# HicB family antitoxin: VH/VL binder substitutions, step by step

The target is a bacterial HicB family antitoxin, or one domain of it. Such proteins typically neutralize a partner toxin, HicA.

Target sequence: MPDLPAYAYRTSWSDRDGECVATCDEIPGLSGLAPTPGRAIEELEVTIRAWLDYLAAHGLPVPPPSAVPFRRHER

The binder is an antibody Fv, a VH paired with a VL, numbered sequentially along each chain.

Starting design: VH: EVQLQESGPGLVQPSQSLSITCTVSGFLLSNYLIHWVRQSPGKGLEWLGVISNDGDTRYNAAFISRLSISKDNSKSQVFFKMNSLQTNDTAIYFCVRLGKNLMALDYWGQGTLVTVSA VL: DVLMTQTPLSLPVSLGDQASISCRSSQTLLNNYGYHLLEWYLQKPGQSPKLLIYKGSKRASGVPDRFSGSGSGTDFTLKISRVEAADLGVYYCFQNLHLPHTFGGGTKLEIK

The two are predicted to dock like this:
């Protein structure tokens, strides 16, 4: 699997769905739902890959990342 | 709530151009793809084209020589123009939103009837 | 262009009957990520089409569970377990994988 662009992920709990919801800033309206935040991000990434494939099939551009990737060891 | 509404001329003479405005509400136009579909007695439902978040377009090859789609995200409006209309272009024209998770046409405008009559 | 063939063209029923509508595509509708990009729409007289089923089998929001979609590859079926008056109209399948996107010719669900 090719690496996805470094999109900005967010997770939260949804009382309505009884699950964690993952979204990314660059593609509003996509989501992944799962019992845990990590699994919700995994579900979101499957959805992102399918969406980017849809755009590519139409010859439409892929959204670029909007933010710098997660930094480790920041002081 | 999500809504799309088409506004068109109703009656058009052969060889003239068609202009339809699709006004959307309940979502940001800059976040969604908008497709155009028409429905006619002779050919049923036909996909015409799509405009992306950023205004890039793809058209059905059968219409590419006379079709132009554009939009203004700040006005929440999509503009459809088709040149050189003939009587077999008589149809109901729809603007339609593509839902992202669904990857499906989830909200349709009410449609606008365009009659091409000599 | 991908040909979408619906059968039957007309489906007369009594209220409460089970109904089954077939859609066959001339090319596979399975995308690279395991989704069948096949949708079902209902158009009632004087109205726009309304999404019922997406990705071959998933019900859109607000669609009752008496509607079910199934199938894979090139053969797809829409079933209605107990037809109600609100279900009458023309059903269309639509493929959203290949350009140009194409619709089936429609199946009219009507009272006997």
């Amino acid at each position: 699997m090719p690496d996805l662009p470094a999109y900005a992920y967010r997770t939260s709990w949804s009382d309505r769905d009884g699950e964690c919801v993952a979204t990314c800033d660059e593609i509003p309206g996509l989501s992944g739902l799962a019992p845990t935040p990590g699994r919700a991000i995994e579900e979101l990434e499957v959805t992102i890959r399918a969406w980017l494939d849809y755009l590519a099939a139409h010859g439409l551009p892929v959204p670029p990342p909007s933010a710098v990737p997660f930094r480790r060891h920041e002081r | 709530e999500v809504q799309l509404q088409e506004s068109g001329p109703g009656l058009v003479q052969p060889s003239q151009s068609l202009s339809i405005t699709c006004t959307v509400s309940g979502f940001l136009l800059s976040n969604y793809l908008i497709h155009w579909v028409r429905q006619s007695p002779g050919k049923g439902l036909e996909w015409l084209g799509v405009i992306s978040n950023d205004g890039d377009t793809r058209y059905n090859a059968a219409f590419i020589s006379r079709l132009s789609i554009s939009k203004d995200n700040s006005k929440s409006q999509v503009f459809f123009k088709m040149n050189s209309l003939q009587t077999n272009d008589t149809a109901i024209y729809f603007c339609v939103r593509l839902g992202k998770n669904l990857m499906a046409l989830d909200y349709w405008g009410q449609g606008t009837l365009v009659t091409v009559s000599a | 262009d991908v040909l979408m063939t619906q059968t039957p063209l007309s489906l007369p029923v009594s209220l409460g009957d089970q109904a089954s509508i077939s859609c066959r595509s001339s090319q596979t509708l399975l995308n690279n990520y395991g989704y069948h990009l096949l949708e079902w729409y209902l158009q009632k007289p004087g109205q726009s089409p309304k999404l019922l089923i997406y990705k071959g089998s998933k019900r859109a929001s607000g669609v009752p569970d008496r509607f079910s979609g199934s199938g894979s590859g090139t053969d797809f079926t829409l079933k209605i377990s107990r037809v109600e008056a609100a279900d009458l109209g023309v059903y269309y399948c639509f493929q959203n994988l290949h350009l140009p996107h194409t619709f089936g010719g429609g199946t009219k669900l009507e009272i006997k």

In its modelled pose, the starting design sat on a helical stretch of the target (V46 to H58) and on two loops, I27 to S31 and G59 to P61. VH L98 and M103 packed around target W51, A50 and Y54, while VH K100 and N101 hydrogen-bonded to the P28 to S31 loop. VH S52, D56 and R58 covered the H58 to P61 end. On the VL side, Y33 and Y35 lay against target A50, N32 hydrogen-bonded to target D53, and N96, L99 and H101 reached target Y54 and H58.

Structures and outcomes alike were computed, not measured: each change in binding reflects how a structure prediction model rated the variant's interface. Whether any of these designs really binds is unknown. Each step started from the best design so far, called the parent.

1. The substitution was VL Y33->V, in CDR-L1. Its consequence was strengthened binding, by prediction, and it became the new parent. Y33 had packed on target M1, R49, A50 and D53; V33 kept all of these but M1. A small apolar side chain probably suits the spot beside A50 better than a bulky aromatic ring. As this was a single substitution, the gain belongs to it.

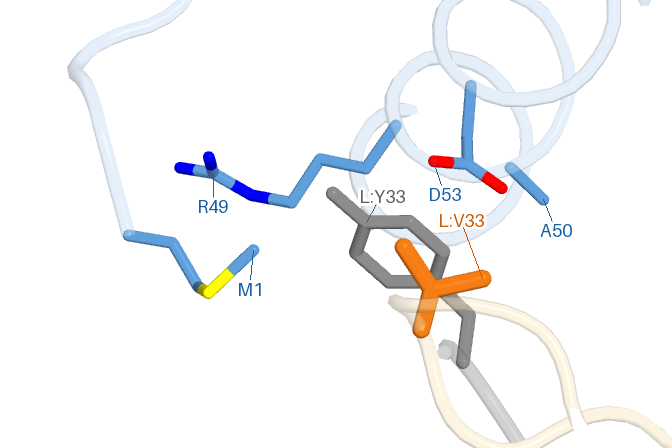
VL Y33->V beside target M1, R49, A50 and D53, with the old side chain in gray, the new one in orange and the target in blue. These views use one predicted model apiece and draw its polar contacts as dashes; the text goes by what most predictions agree on, which may be fewer bonds.

2. This step combined VH V50->L, in CDR-H2, with VL N32->Y, in CDR-L1. Versus the parent, the pair was predicted to be equivalent, so the parent stayed. V50 had only grazed target H58, whereas L50 packed on it. N32 had hydrogen-bonded to target D53, and Y32 lost that bond and nearly all contact. Extra apolar contact at one site may have offset the lost polar contact at the other.

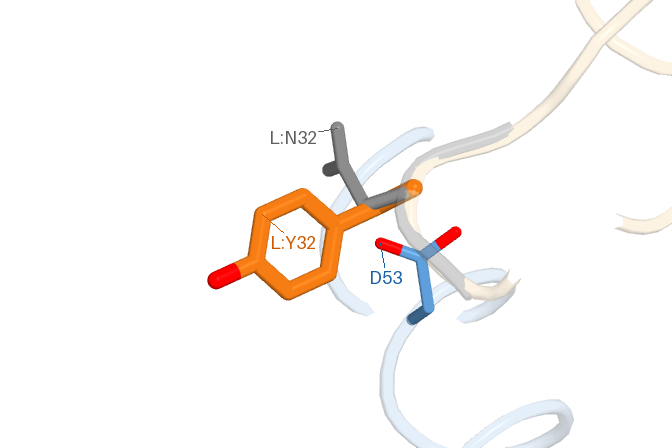
VL N32->Y near target D53.

3. Three substitutions came together: VH V50->F, VH L98->R and VL Y35->T. Scored as one variant, they were detrimental, with a large predicted loss, and the parent was kept. F50 gained packing on target L60. R98, in CDR-H3, kept target Y54 but lost W51, and T35, in CDR-L1, lost the contact Y35 had made with target A50. A charged arginine is a likely misfit in the apolar place of L98, but the trio can't be untangled.

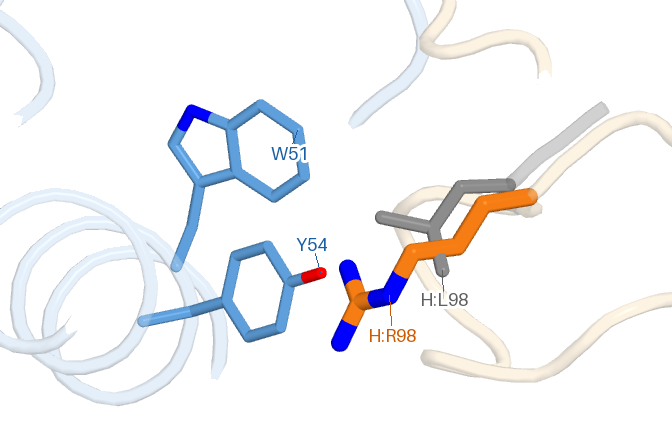
VH L98->R near target W51 and Y54.

4. VH N101->S was joined by VL Y35->F and VL N96->D. Against the target, the trio was unfavorable, again by a wide predicted margin, and was not carried forward. N101, in CDR-H3, had packed on target L30 and hydrogen-bonded to both the side chain and the backbone of S31; S101 kept only one hydrogen bond, to the backbone of G29. D96, in CDR-L3, lost N96's hydrogen bond to target Y54. F35 still packed on A50 and added V46. The shorter serine probably could not replace asparagine's polar contacts, though its share of the loss is unknown.

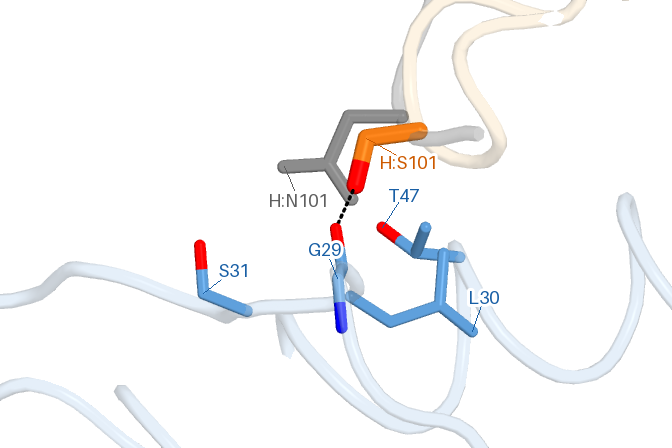
VH N101->S near target G29, L30, S31 and T47.

5. The next set was VH N31->S, VH S52->T and VH R58->K. If we introduced all three, what we saw was tighter predicted binding, and the set was carried forward. S31 still packed on target P28, and T52 still packed on target L60. K58 kept its side chain's hydrogen bond to the backbone of target G59 and its packing on L60, but lost the bond to the backbone of H58. VL L97 gained a backbone hydrogen bond to target H58. These contacts don't clearly explain the gain, and no single substitution can be credited.

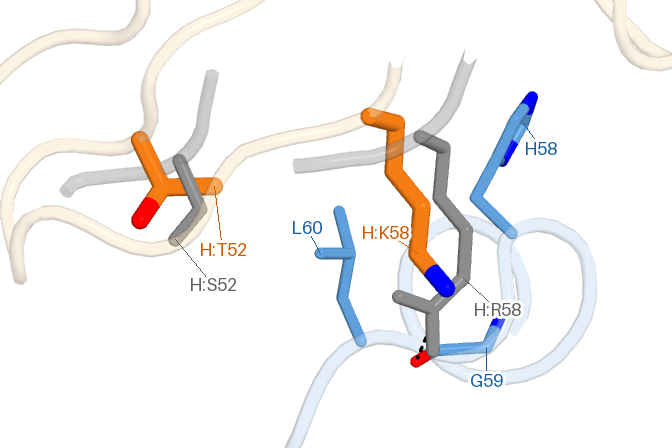
VH R58->K and S52->T near target H58, G59 and L60.

6. Here VH Y32->F, VH N101->H and VL L99->I were tried together. The consequence was weakened predicted binding, and the parent stood. F32, in CDR-H1, no longer held the contact Y32 had made with target G29. H101 packed on target T47 but lost both hydrogen bonds to S31. I99, in CDR-L3, still packed on H58. Losing the asparagine's polar contacts is a plausible reason, though Y32->F may have contributed.

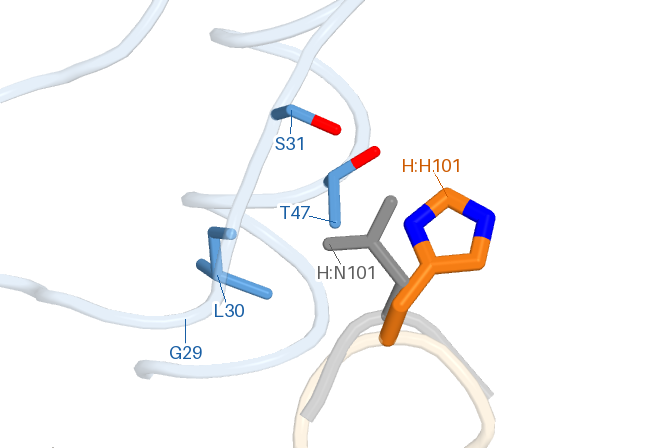
VH N101->H near target G29, L30, S31 and T47.

7. This step paired VH L33->D, in CDR-H1, with VL N96->S, in CDR-L3. Versus the parent, the variant was predicted to be stronger, and it became the new parent. L33 had packed on target W51, which D33 barely reached. N96 had used its side chain to hydrogen-bond to target Y54; S96 instead hydrogen-bonded to H58 through its backbone. VL N32 also gained a backbone hydrogen bond to target D53. The contacts alone don't settle why this helped, or which substitution mattered.

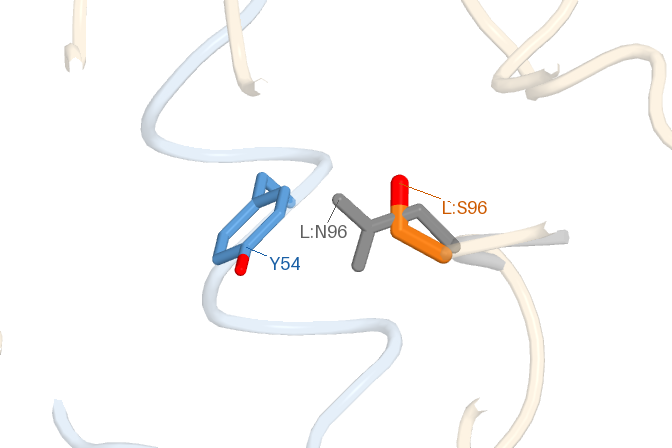
VL N96->S near target Y54.

8. VH S31->N, which restored the starting residue, was combined with VH M103->L. Scored together, the two were inconsequential by prediction, and the parent was kept. N31 packed on target P28 just as S31 had. M103, in CDR-H3, had packed on target A50 and Y54; L103 packed on W51 and Y54. Both residues at 103 are apolar and similar in size, which probably explains the tolerance.

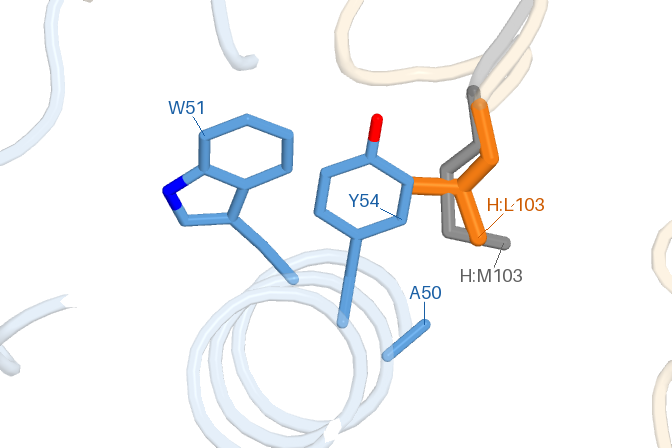
VH M103->L near target A50, W51 and Y54.

9. Two VL substitutions followed, Y35->V and L99->Y. Against the target they were unfavorable, with a large predicted loss, and they were dropped. V35 lost the packing of Y35 on target A50. Y99 still packed on target H58, but nearby VL N32 lost its backbone hydrogen bond to D53 and VL L97 lost its own to H58. The smaller valine probably could not fill the tyrosine's place, although the bulkier Y99 may also have disturbed the loop.

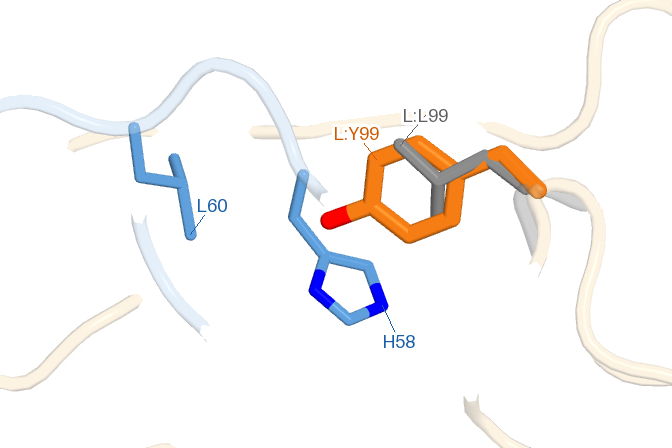
VL L99->Y near target H58 and L60.

10. VL L97->V, in CDR-L3, was tried alone. If we introduced it, what we saw was steady predicted binding, so the parent remained. The backbone hydrogen bond from L97 to target H58 disappeared, and V97 barely reached that residue. VL H101 gained a hydrogen bond to H58, which may have compensated. One apolar side chain had replaced another, a mild change.

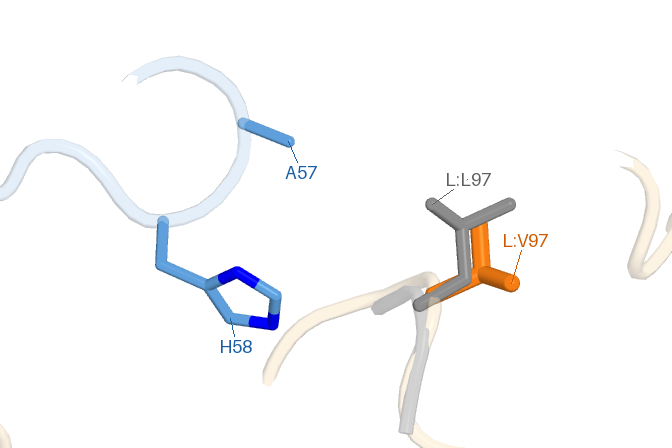
VL L97->V near target A57 and H58.

11. VL H101->T was also a single substitution in CDR-L3. The consequence was preserved binding, by prediction, and the parent did not change. H101 had packed on target H58, while T101 hardly met it. The backbone hydrogen bond from VL L97 to H58 was lost too. The interface apparently did not depend on the histidine ring here.

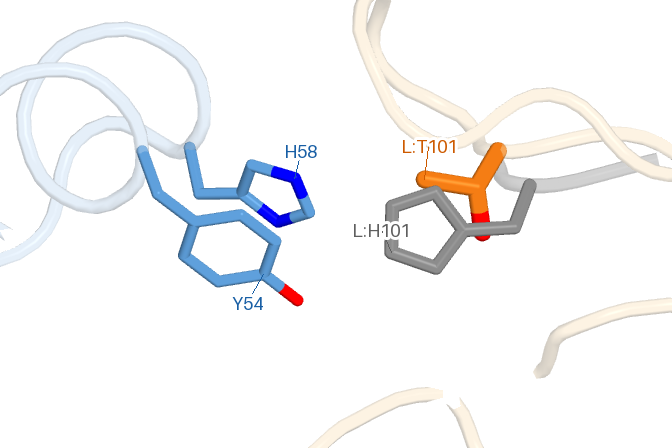
VL H101->T near target Y54 and H58.

12. VH S30->T was tested with VH M103->L. Versus the parent, the pair was predicted to be equivalent, and it was not adopted. Residue 30, in CDR-H1, only skimmed target P28 before and after. L103 again exchanged target A50 for W51 while staying on Y54, in keeping with a site that accepts either apolar side chain.

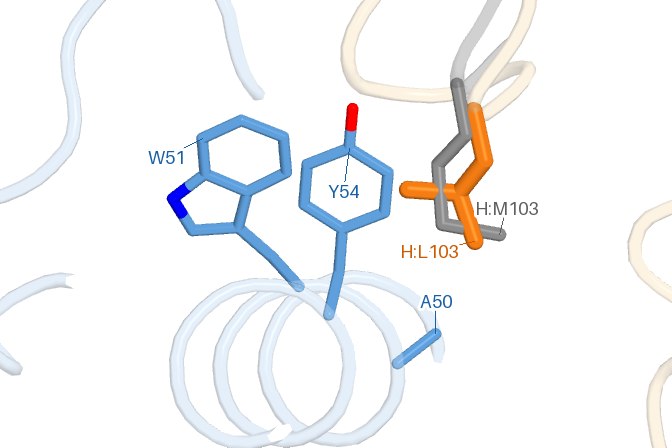
VH M103->L near target A50, W51 and Y54, in the variant that also carried S30->T.

13. VH N53->F, VH K58->D and VL N32->Q were introduced together. Scored as a set, they were detrimental, with a large predicted loss, and the parent was retained. K58 had hydrogen-bonded to the backbone of target H58 and G59 and packed on G59 and L60, and N32 had bonded to D53. The variant's placement was too uncertain for its new contacts to be read. Swapping a positive side chain for a negative one at 58 is a likely contributor, but it was not isolated.

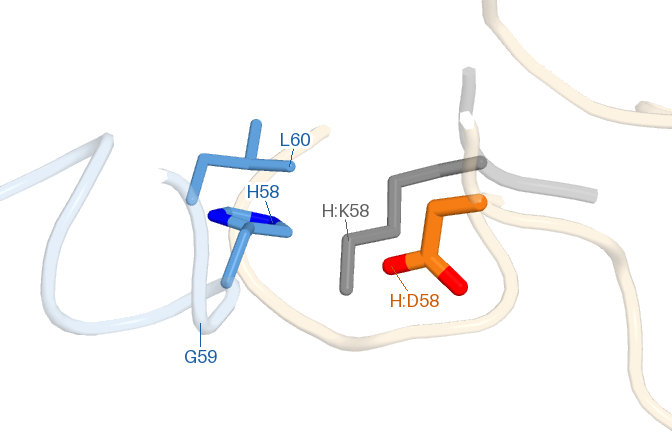
VH K58->D near target H58, G59 and L60.

14. VH N101->D stood alone. Against the target it was unfavorable, with a large predicted loss, and the parent stayed. N101 had hydrogen-bonded to the side chain and backbone of target S31. With D101 the model gave no reliable placement, so the new contacts are unknown. The two side chains are nearly the same size, so the added negative charge is the probable cause.

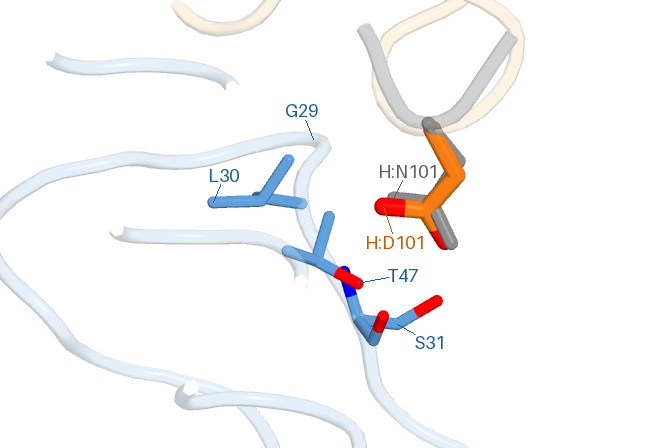
VH N101->D laid onto the parent's pose, near target G29, L30, S31 and T47.

15. VH T52->I, in CDR-H2, came with VL L99->T, in CDR-L3. If we introduced both, what we saw was looser predicted binding, and the parent held. I52 still packed on target L60, but T99 hardly touched H58, where L99 had packed. VH D56 also lost target P61, and VH K58 lost its hydrogen bond to the backbone of G59. Threonine is smaller and more polar than leucine, which may account for part of the loss.

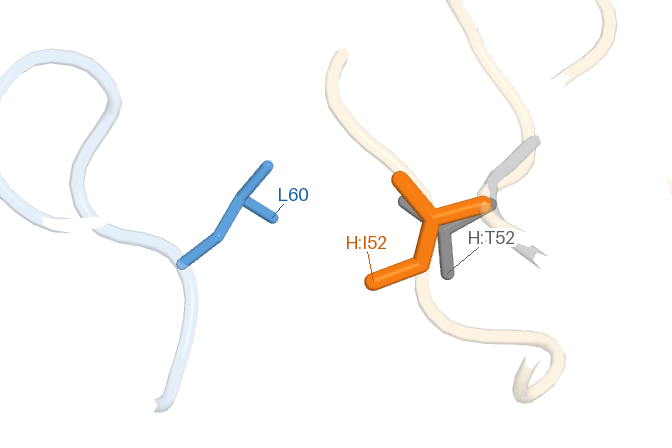
VH T52->I near target L60.

16. VH L98->Y, VL V33->E and VL S96->N made up this variant. The consequence was much weaker predicted binding, and the parent was kept. L98 had packed on target W51 and Y54, V33 on A50 and D53, and S96 had made a backbone hydrogen bond to H58. No dependable pose emerged, so the replacements' contacts can't be described. E33 would have brought a negative charge close to the acidic D53, a likely problem among three possible ones.

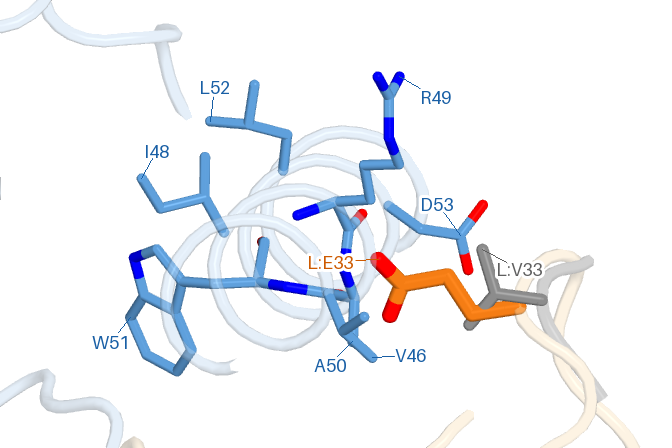
VL V33->E laid onto the parent's pose, near target V46, I48, R49, A50, W51, L52 and D53.

17. VL L97->S and VL H101->L were combined in CDR-L3. Versus the parent, the pair was predicted to be equivalent, and the parent stayed in place. S97 lost the backbone hydrogen bond to target H58 and only brushed A57, while L101 still packed on H58. VL L37 regained packing on target Y54, which may have helped balance the losses.

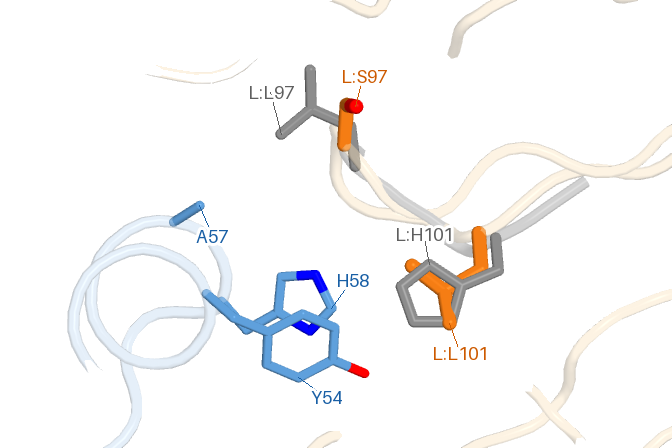
VL H101->L and L97->S near target Y54, A57 and H58.

The overall best was therefore the parent set in step 7. It carried VH N31->S, L33->D, S52->T and R58->K with VL Y33->V and N96->S, and its predicted improvement over the starting design was large.

Final design: VH: EVQLQESGPGLVQPSQSLSITCTVSGFLLSSYDIHWVRQSPGKGLEWLGVITNDGDTKYNAAFISRLSISKDNSKSQVFFKMNSLQTNDTAIYFCVRLGKNLMALDYWGQGTLVTVSA VL: DVLMTQTPLSLPVSLGDQASISCRSSQTLLNNVGYHLLEWYLQKPGQSPKLLIYKGSKRASGVPDRFSGSGSGTDFTLKISRVEAADLGVYYCFQSLHLPHTFGGGTKLEIK

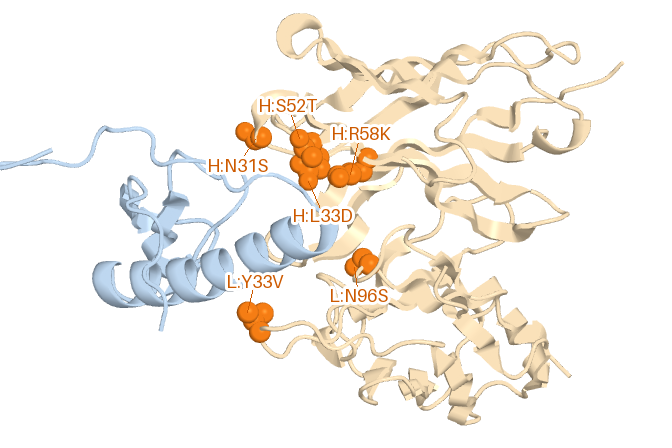
The whole final complex, with the target in pale blue, the binder in pale orange and the side chains that differ from the start as orange spheres.

**What this target wants from a binder**

The predictions favor an asparagine at VH 101, facing target S31. Aspartate there was costly on its own, and serine and histidine appeared only in variants that lost ground, so a neutral amide looks best and a negative charge should be avoided. Around target A50, W51 and Y54, they favor apolar side chains: leucine at VH 98, where arginine and tyrosine both came in much weaker sets, and methionine or leucine at VH 103.

At VL 33, a small apolar valine beat tyrosine outright, while glutamate occurred in a failing set. VL Y35 is best left alone: threonine, phenylalanine and valine all came with large predicted losses, though never in isolation. At VH 58, facing the backbone of target H58 and G59, a positive side chain is the safer choice; lysine came with a gain and aspartate with a large loss, both in combinations. Leucine at VL 99 is also the cautious choice against H58, since every variant that changed it was predicted to be weaker.

Other positions gave more room. VL 97 and 101 tolerated the changes tried, and serine or asparagine seemed to serve equally at VH 31. Aspartate at VH 33 and serine at VL 96 arrived together with a gain, so their separate worth remains open.